# Shaping a nanobody against ribosomal protein uL22

The target is the large ribosomal subunit protein uL22 from Clavibacter sepedonicus.

Target sequence: MVESIARVRHIRVTPQKARRVVDMIRGKQAEEALAILKFAPQGASEPIYKLVASAMANARVKADASNSFLAEQDLYIAKAFVDEGTTLKRFQPRAQGRAFRINKRTSHITVVLATPDEADVATTAKKASK

Starting nanobody, numbered sequentially along its chain: EVQLAESGGGLVEPGGSLRLSCAASGRDVDIKSMGWGRQAPGKQRELVATISLGGRTSYVDSVKGRFTISRDNAKNTVYLQMNSLKPEDTAVYYCNAFYLNADGEFARSWGQGTQVTVSS

This is the structural model for those sequences.
């Protein structure tokens, strides 16, 4: 089994908006998730696309280091979640003479890719005897 | 749980062709992707070809132009057409299936392998 994590922090998207995009891909094949994100119109789609692609690259590196067989189709999004990031506090000048504070929420996004547990036919023959 | 039944391996002369088949079966499963890997003697298993749910194929460079993977979604069967076979293609070929089981969990099954031998 291969498991990989990718995180991005301080994305200038509110947690609510980011969660809408993450919810579209949670539990999908990674390849399917990339296809969904490539054509999704939401602003959070591009950074999440890059995050999933980064996690896939991490999985390939990890599999190579372990001399493990990895097929791209074997990766699925095991976990995907958004944490509230730091609130960016900004002042926006007003023509009426007083600065206005704007609170801009940011997000931290985590994606975990995994291959499923092994259940090959050689293992299946042993399972038949279990 | 999914069971994989591979067939089509054998002995063939260089330049020859073989067609491998792998039928996946199992109750209440949703096959998402299938593929083939191979392991030559004394070497690590390598990916050969994959086919995703949408039909997109990928091949390792050493087989591009010679091998074709295809899928019959109605039968949950994947095929590997191997043309212009070389001695370097000699290996045990393993089918795999990546599927969503009845509990909503992703799982993977591998076949037992089928021997392909390419020699004079």

All structures and binding changes here are a computer model's predictions, not measurements.

## CDR1 and CDR3

What happens when the starting nanobody takes the CDR1 mutation S33E?

Result: The modelled interface deteriorates. The serine only grazes target Q73, and the glutamate variant cannot be placed reliably on the target. A negative charge may be unwelcome so near the target's acidic E31 and D74. The starting design remains the template.

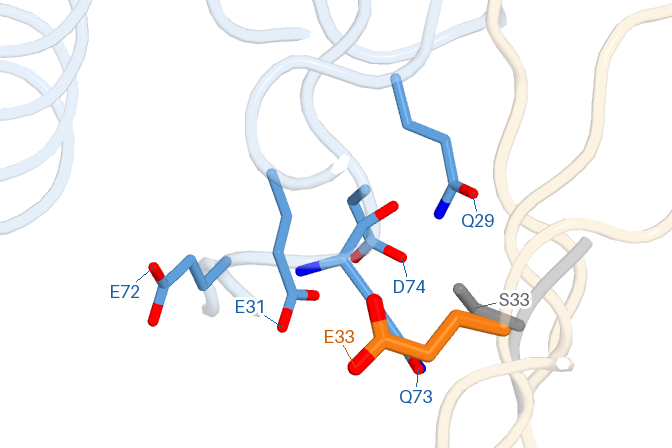
S33E laid onto the earlier pose, with the old side chain gray, the new one orange, and target Q29, E31, E72, Q73 and D74 blue. Here and below, any dashes link polar atoms that lie close in one sampled model; some don't hold up in repeat predictions, and the text doesn't count them.

How does the CDR3 pair F106L and R108K fare?

Result: This pair also makes the modelled interface deteriorate. In the template, F106 rests against target K28, Q29 and Y76, while R108 forms salt bridges with target D74 and E118. The variant has no dependable pose. Lysine keeps the positive charge, but leucine gives up a flat ring that may suit this surface.

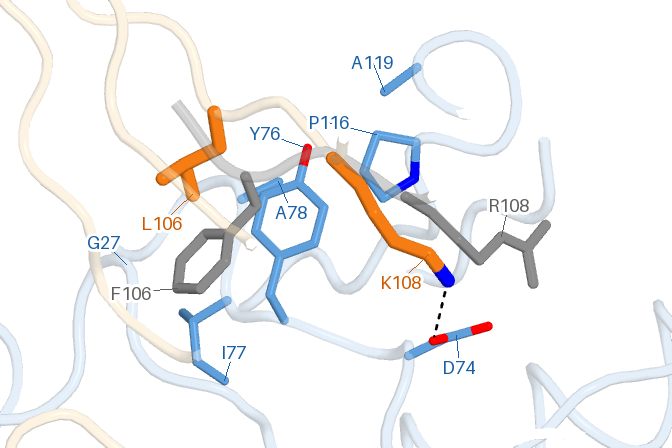
F106L and R108K near target G27, D74, Y76, P116 and A119.

What about F106W together with R108K?

Result: The modelled interface improves. W106 keeps the packing on target K28, Q29 and Y76 and adds a hydrogen bond to the backbone of target G27, something phenylalanine's ring cannot donate. K108 retains the salt bridges but loses a backbone hydrogen bond with target A119. Binder S52 gains a backbone hydrogen bond with target Q73.

Only position 106 differs from the previous variant, so tryptophan is favored over leucine, although the lysine's own effect is unknown. Both mutations enter the template.

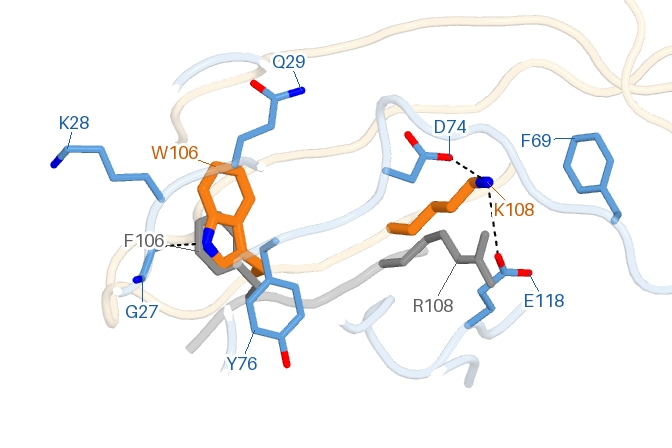
F106W and R108K among target G27, K28, Q29, D74, Y76 and E118.

## Around target Q29 and Y76

How does the template respond to S52D in CDR2 with F98Y in CDR3?

Result: The modelled interface deteriorates sharply, and no convincing pose emerges. Template F98 lies against target Q29, Q73, D74, Y76 and P116, where an added hydroxyl may not fit. Position 52, which bonds to target Q73, would meanwhile bring negative charge toward an acidic region. Either mutation could be responsible.

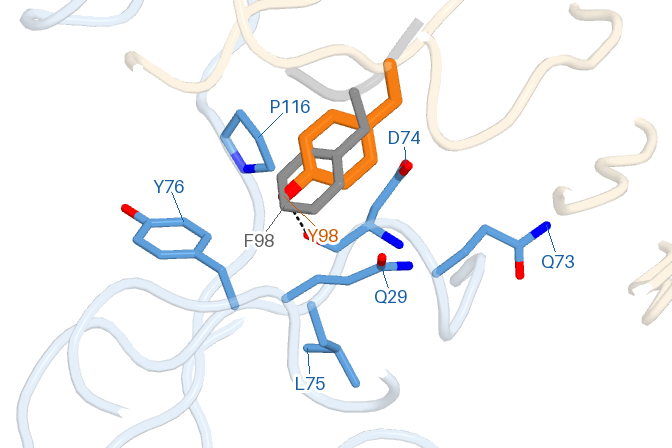
F98Y beside target Q29, Q73, D74, L75, Y76 and P116.

What follows from K32Q in CDR1 combined with the reversion W106F?

Result: The modelled interface deteriorates. Binder K32 only brushes target Q29 and E32, though its charge may complement that glutamate. Phenylalanine at 106 cannot supply tryptophan's bond to target G27. With the variant's placement uncertain and both features removed, their effects cannot be separated.

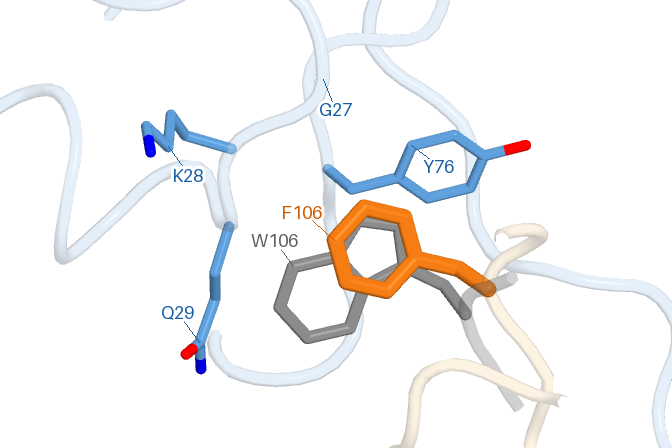
W106F with target G27, K28, Q29 and Y76.

And if S33Q is paired with W106Y?

Result: A large deterioration of the modelled interface follows. In this template, S33 hydrogen-bonds to target Q29 and the backbone of target Q73, while W106 bonds to target G27. Both replacements can form hydrogen bonds, but their polar groups sit at different distances from the backbone and may miss those partners. No reliable pose is available to check this.

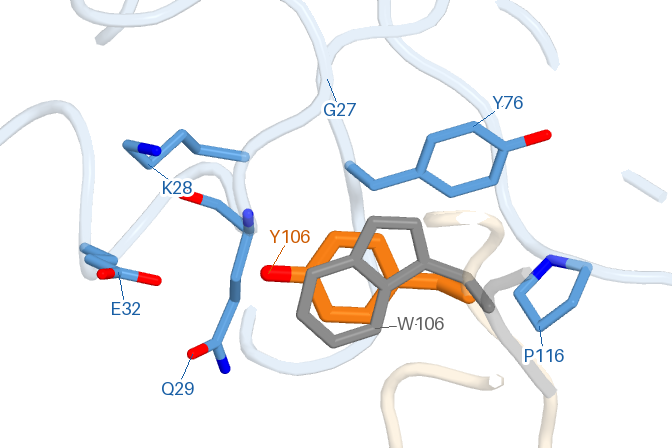
W106Y laid onto the earlier pose, near target G27, K28, Q29, E32, Y76 and P116.

## Target D74 and the stretch from T115 to A119

What does N96H, at the base of CDR3, do?

Result: It improves the modelled interface. The asparagine has no lasting contact with the target, whereas histidine packs against target D74 and hydrogen-bonds to it. A ring with an NH donor plausibly suits this carboxylate.

Nearby contacts shift too. Binder S33 now packs on target Q73, F98 reaches target L75, and K108 trades its salt bridge with target D74 for a hydrogen bond to target T115. Binder S52 and R56 lose backbone hydrogen bonds with Q73. N96H joins the template.

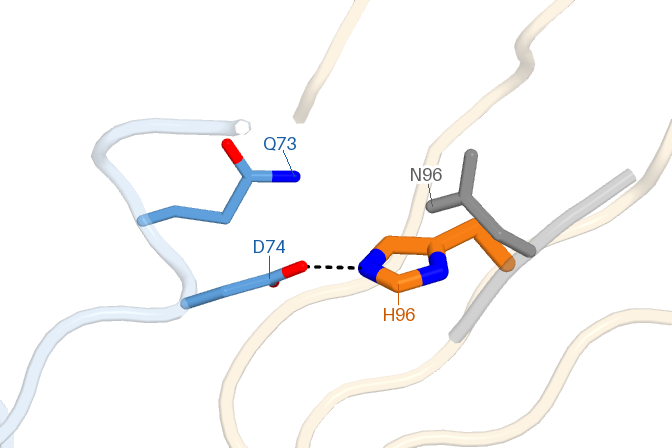
N96H next to target Q73 and D74.

What comes of T50Q in CDR2 with A107V in CDR3?

Result: The modelled interface deteriorates markedly. Q50 still packs on target Q73 and adds a hydrogen bond to target D74, while position 107 stays in only marginal contact with target P116. Binder R56 recovers its bond with Q73 and K108 its salt bridge with D74. However, H96 loses its hold on D74, and S33 its packing on Q73. The glutamine may compete with the histidine for D74, though the valine could also contribute.

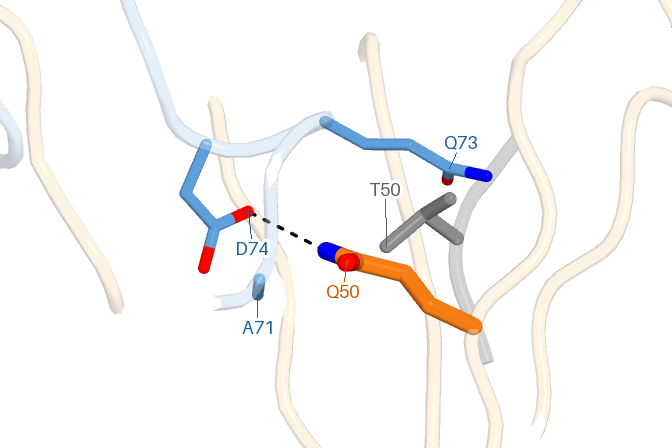
T50Q with target A71, Q73 and D74.

What is the effect of L53S in CDR2?

Result: The modelled interface is essentially unchanged. Neither leucine nor serine touches the target consistently, which probably explains why such different side chains are interchangeable here. Binder F98 loses its packing on target L75 at no evident cost. The template keeps L53.

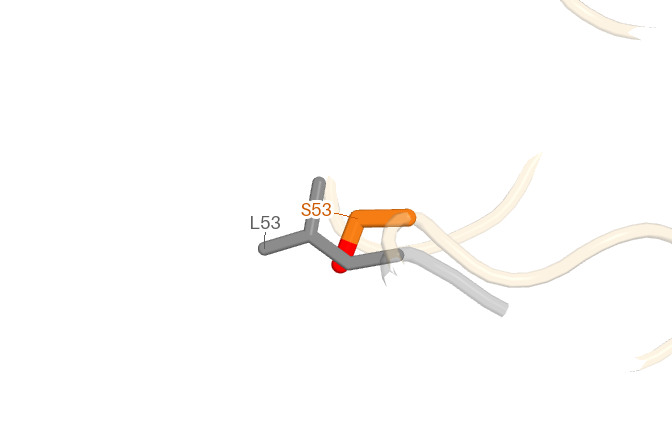
L53S, with no target residue close enough to be drawn.

How do the neighboring CDR3 mutations A107S and K108Q perform?

Result: Together they make the modelled interface deteriorate, despite new hydrogen bonds. S107 bonds to the backbone of target D117, Q108 bonds to the backbones of target P116 and A119, and W106 gains packing on P116.

In exchange, position 108 loses its contacts with target D74, T115 and D117, along with a positive charge among acidic residues. Binder S33 also lets go of target Q29 and Q73, and F98 of Q73. These losses apparently outweigh the gains.

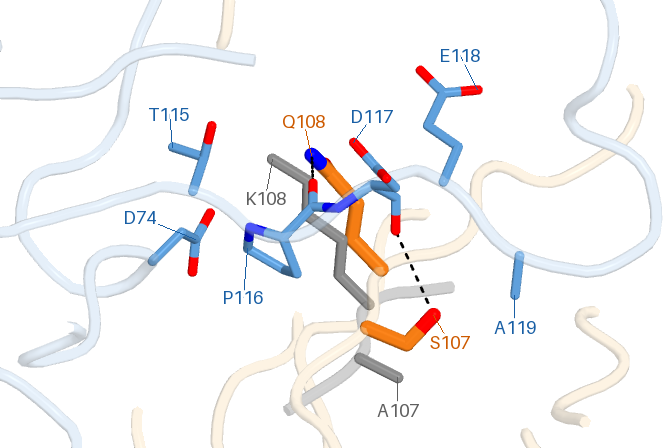
A107S and K108Q along target D74, T115, P116, D117, E118 and A119.

## The binder loops facing target Q73

What happens with S33R in CDR1?

Result: The modelled interface deteriorates severely. Template S33 hydrogen-bonds to target Q29 and packs on target Q73, but the arginine variant finds no trustworthy pose. A positive charge might seem suited to the nearby acids, yet both arginine and glutamate do poorly here. The site may not accommodate a long, flexible, charged side chain.

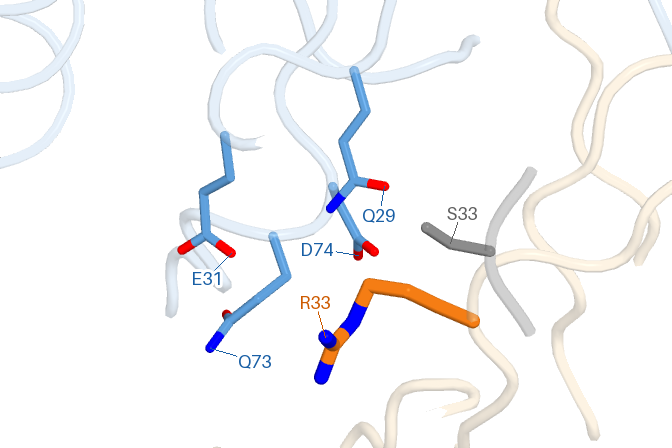
S33R near target Q29, E31, Q73 and D74.

How does T50R fare alongside F98Y?

Result: Here too, the modelled interface deteriorates greatly, leaving the binder's placement unclear. The compact T50 packs on target Q73, and arginine could crowd that contact. F98Y again alters a ring surrounded by target residues. Its presence in another very poor variant makes it a suspect, but it has not been tested alone.

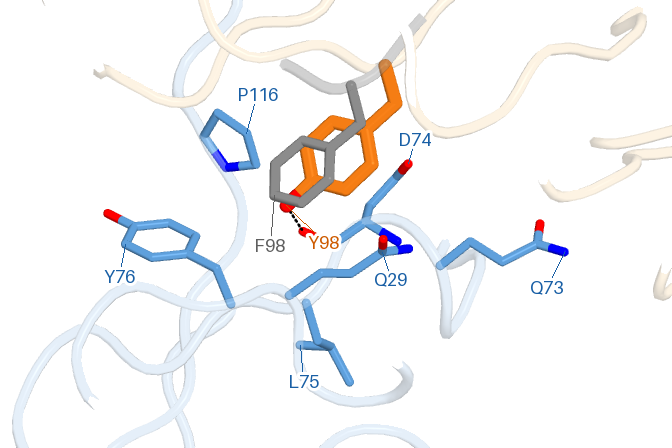
F98Y amid target Q29, Q73, D74, L75, Y76 and P116.

What do tyrosines bring in the pair T50Y and K108Y?

Result: They bring a deterioration of the modelled interface. Y50 keeps the packing on target Q73 and hydrogen-bonds to target E31. Y108 preserves packing on target D74, P116, D117 and E118, exchanging the bond to target T115 for a backbone bond with target A119. Elsewhere, H96 stops packing on D74 and F98 on target L75. The lost charge at 108 or the disturbance around H96 could account for the decline.

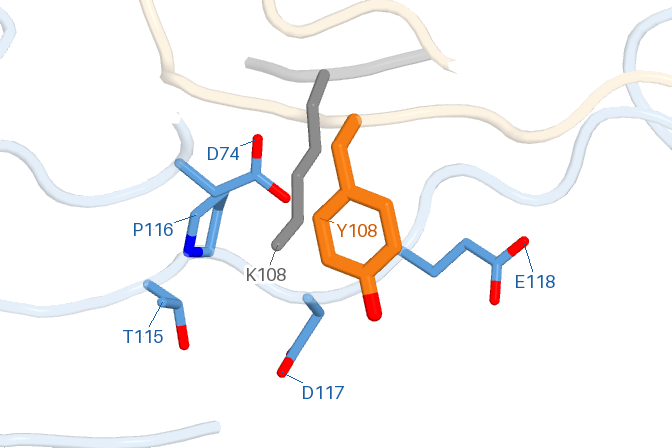
K108Y against target D74, T115, P116, D117 and E118.

What about S33D combined with F98V?

Result: The modelled interface deteriorates steeply, with no well-defined pose. Valine is probably too small to span the surface that F98 covers, from target Q29 through Q73–Y76 to P116. Aspartate replaces the serine that bonds to Q29 and puts negative charge near target D74. Both changes could do harm.

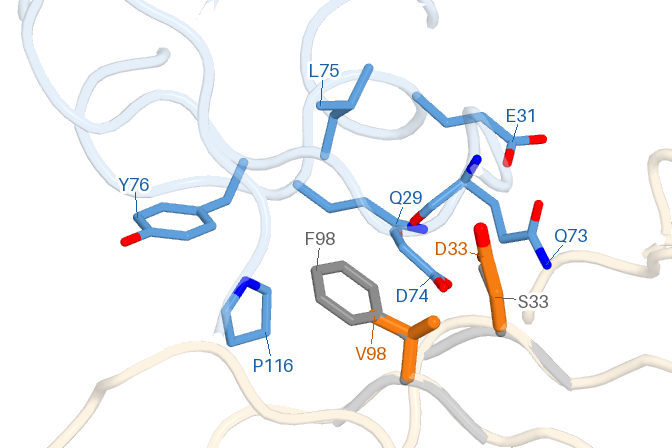
S33D and F98V laid onto the earlier pose, with target Q29, E31, Q73, D74, Y76 and P116.

How does the single CDR3 mutation F98W fare?

Result: On its own, it causes a large deterioration of the modelled interface. The variant cannot be positioned with confidence, so its contacts are unknown. Tryptophan is aromatic like phenylalanine, but its double ring may not fit among target Q29, D74, Y76 and P116. Together with the tyrosine and valine variants, this suggests a site selective for shape.

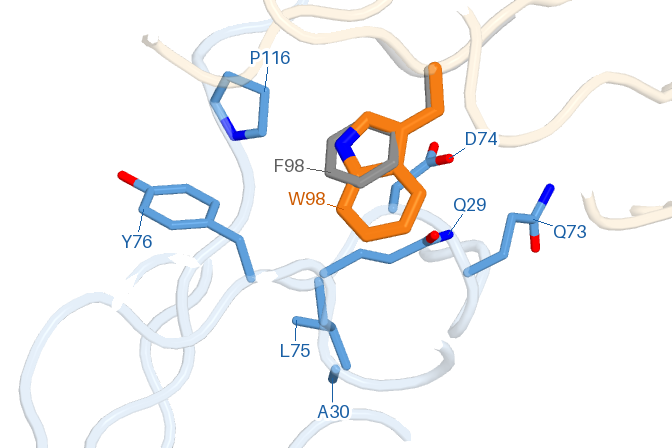
F98W laid onto the earlier pose, among target Q29, A30, Q73, D74, L75, Y76 and P116.

What happens when S33Y is combined with L53S?

Result: The modelled interface improves. Y33 keeps the packing on target Q73 and hydrogen-bonds to target D74 in place of Q29, while S53 still makes no regular contact. The gain comes even though binder L47 leaves target F69 and F98 leaves target Q73 and L75.

Because L53S alone makes little difference on the same template, tyrosine is the likely source. Position 33 evidently has room for bulk, perhaps when a rigid, neutral ring can lie on Q73 and present a hydroxyl to D74. Both mutations are kept.

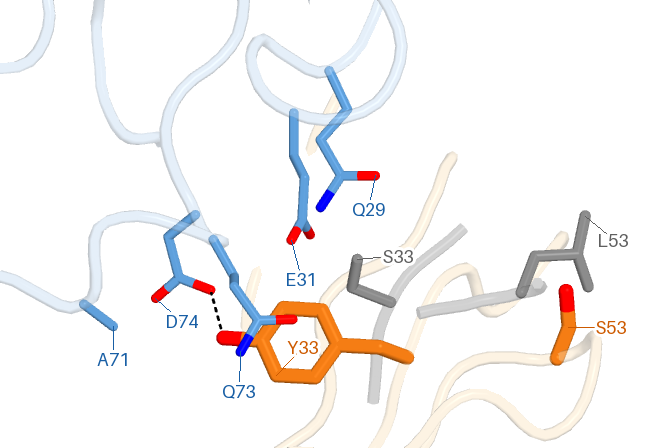
S33Y and L53S, with target Q29, E31, A71, Q73 and D74.

## The whole interface

The best design carries S33Y, L53S, N96H, F106W and R108K. Its modelled interface is greatly improved over the start, although the predicted arrangement is only moderately certain.

Final sequence: EVQLAESGGGLVEPGGSLRLSCAASGRDVDIKYMGWGRQAPGKQRELVATISSGGRTSYVDSVKGRFTISRDNAKNTVYLQMNSLKPEDTAVYYCHAFYLNADGEWAKSWGQGTQVTVSS

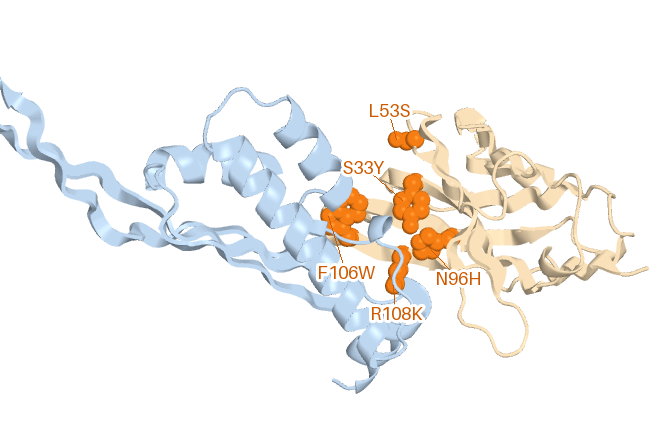
The final complex, with the target pale blue, the binder pale orange and the side chains that differ from the start as orange spheres.

## What this target wants

The predictions favor neutral rings that donate hydrogen bonds to target D74, as binder Y33 and H96 do. Target Q73 offers packing for Y33 and the compact T50, which also hydrogen-bonds to it.

On the adjoining surface, they favor phenylalanine at binder 98, against target Q29, D74 and P116. Tryptophan suits binder 106, covering target Q29, Y76 and P116 while bonding to the backbone of target G27. A positive side chain appears preferable at binder 108, where lysine lies along target P116, D117 and E118, though it makes no salt bridge in the final model.

The binder's framework completes the interface: Q44 bonds to the backbone of target S68, R45 and W110 pack on target F69, and W110 also meets target E118. Binder 53 accepts leucine or serine.

The predictions argue against charge at binder 33 and against replacing F98. Less firmly, because those mutations come only in pairs, they discourage enlarging T50, replacing W106 or neutralizing K108. A new hydrogen bond is no guarantee of improvement, particularly when existing contacts with target Q73 and D74 are lost along the way.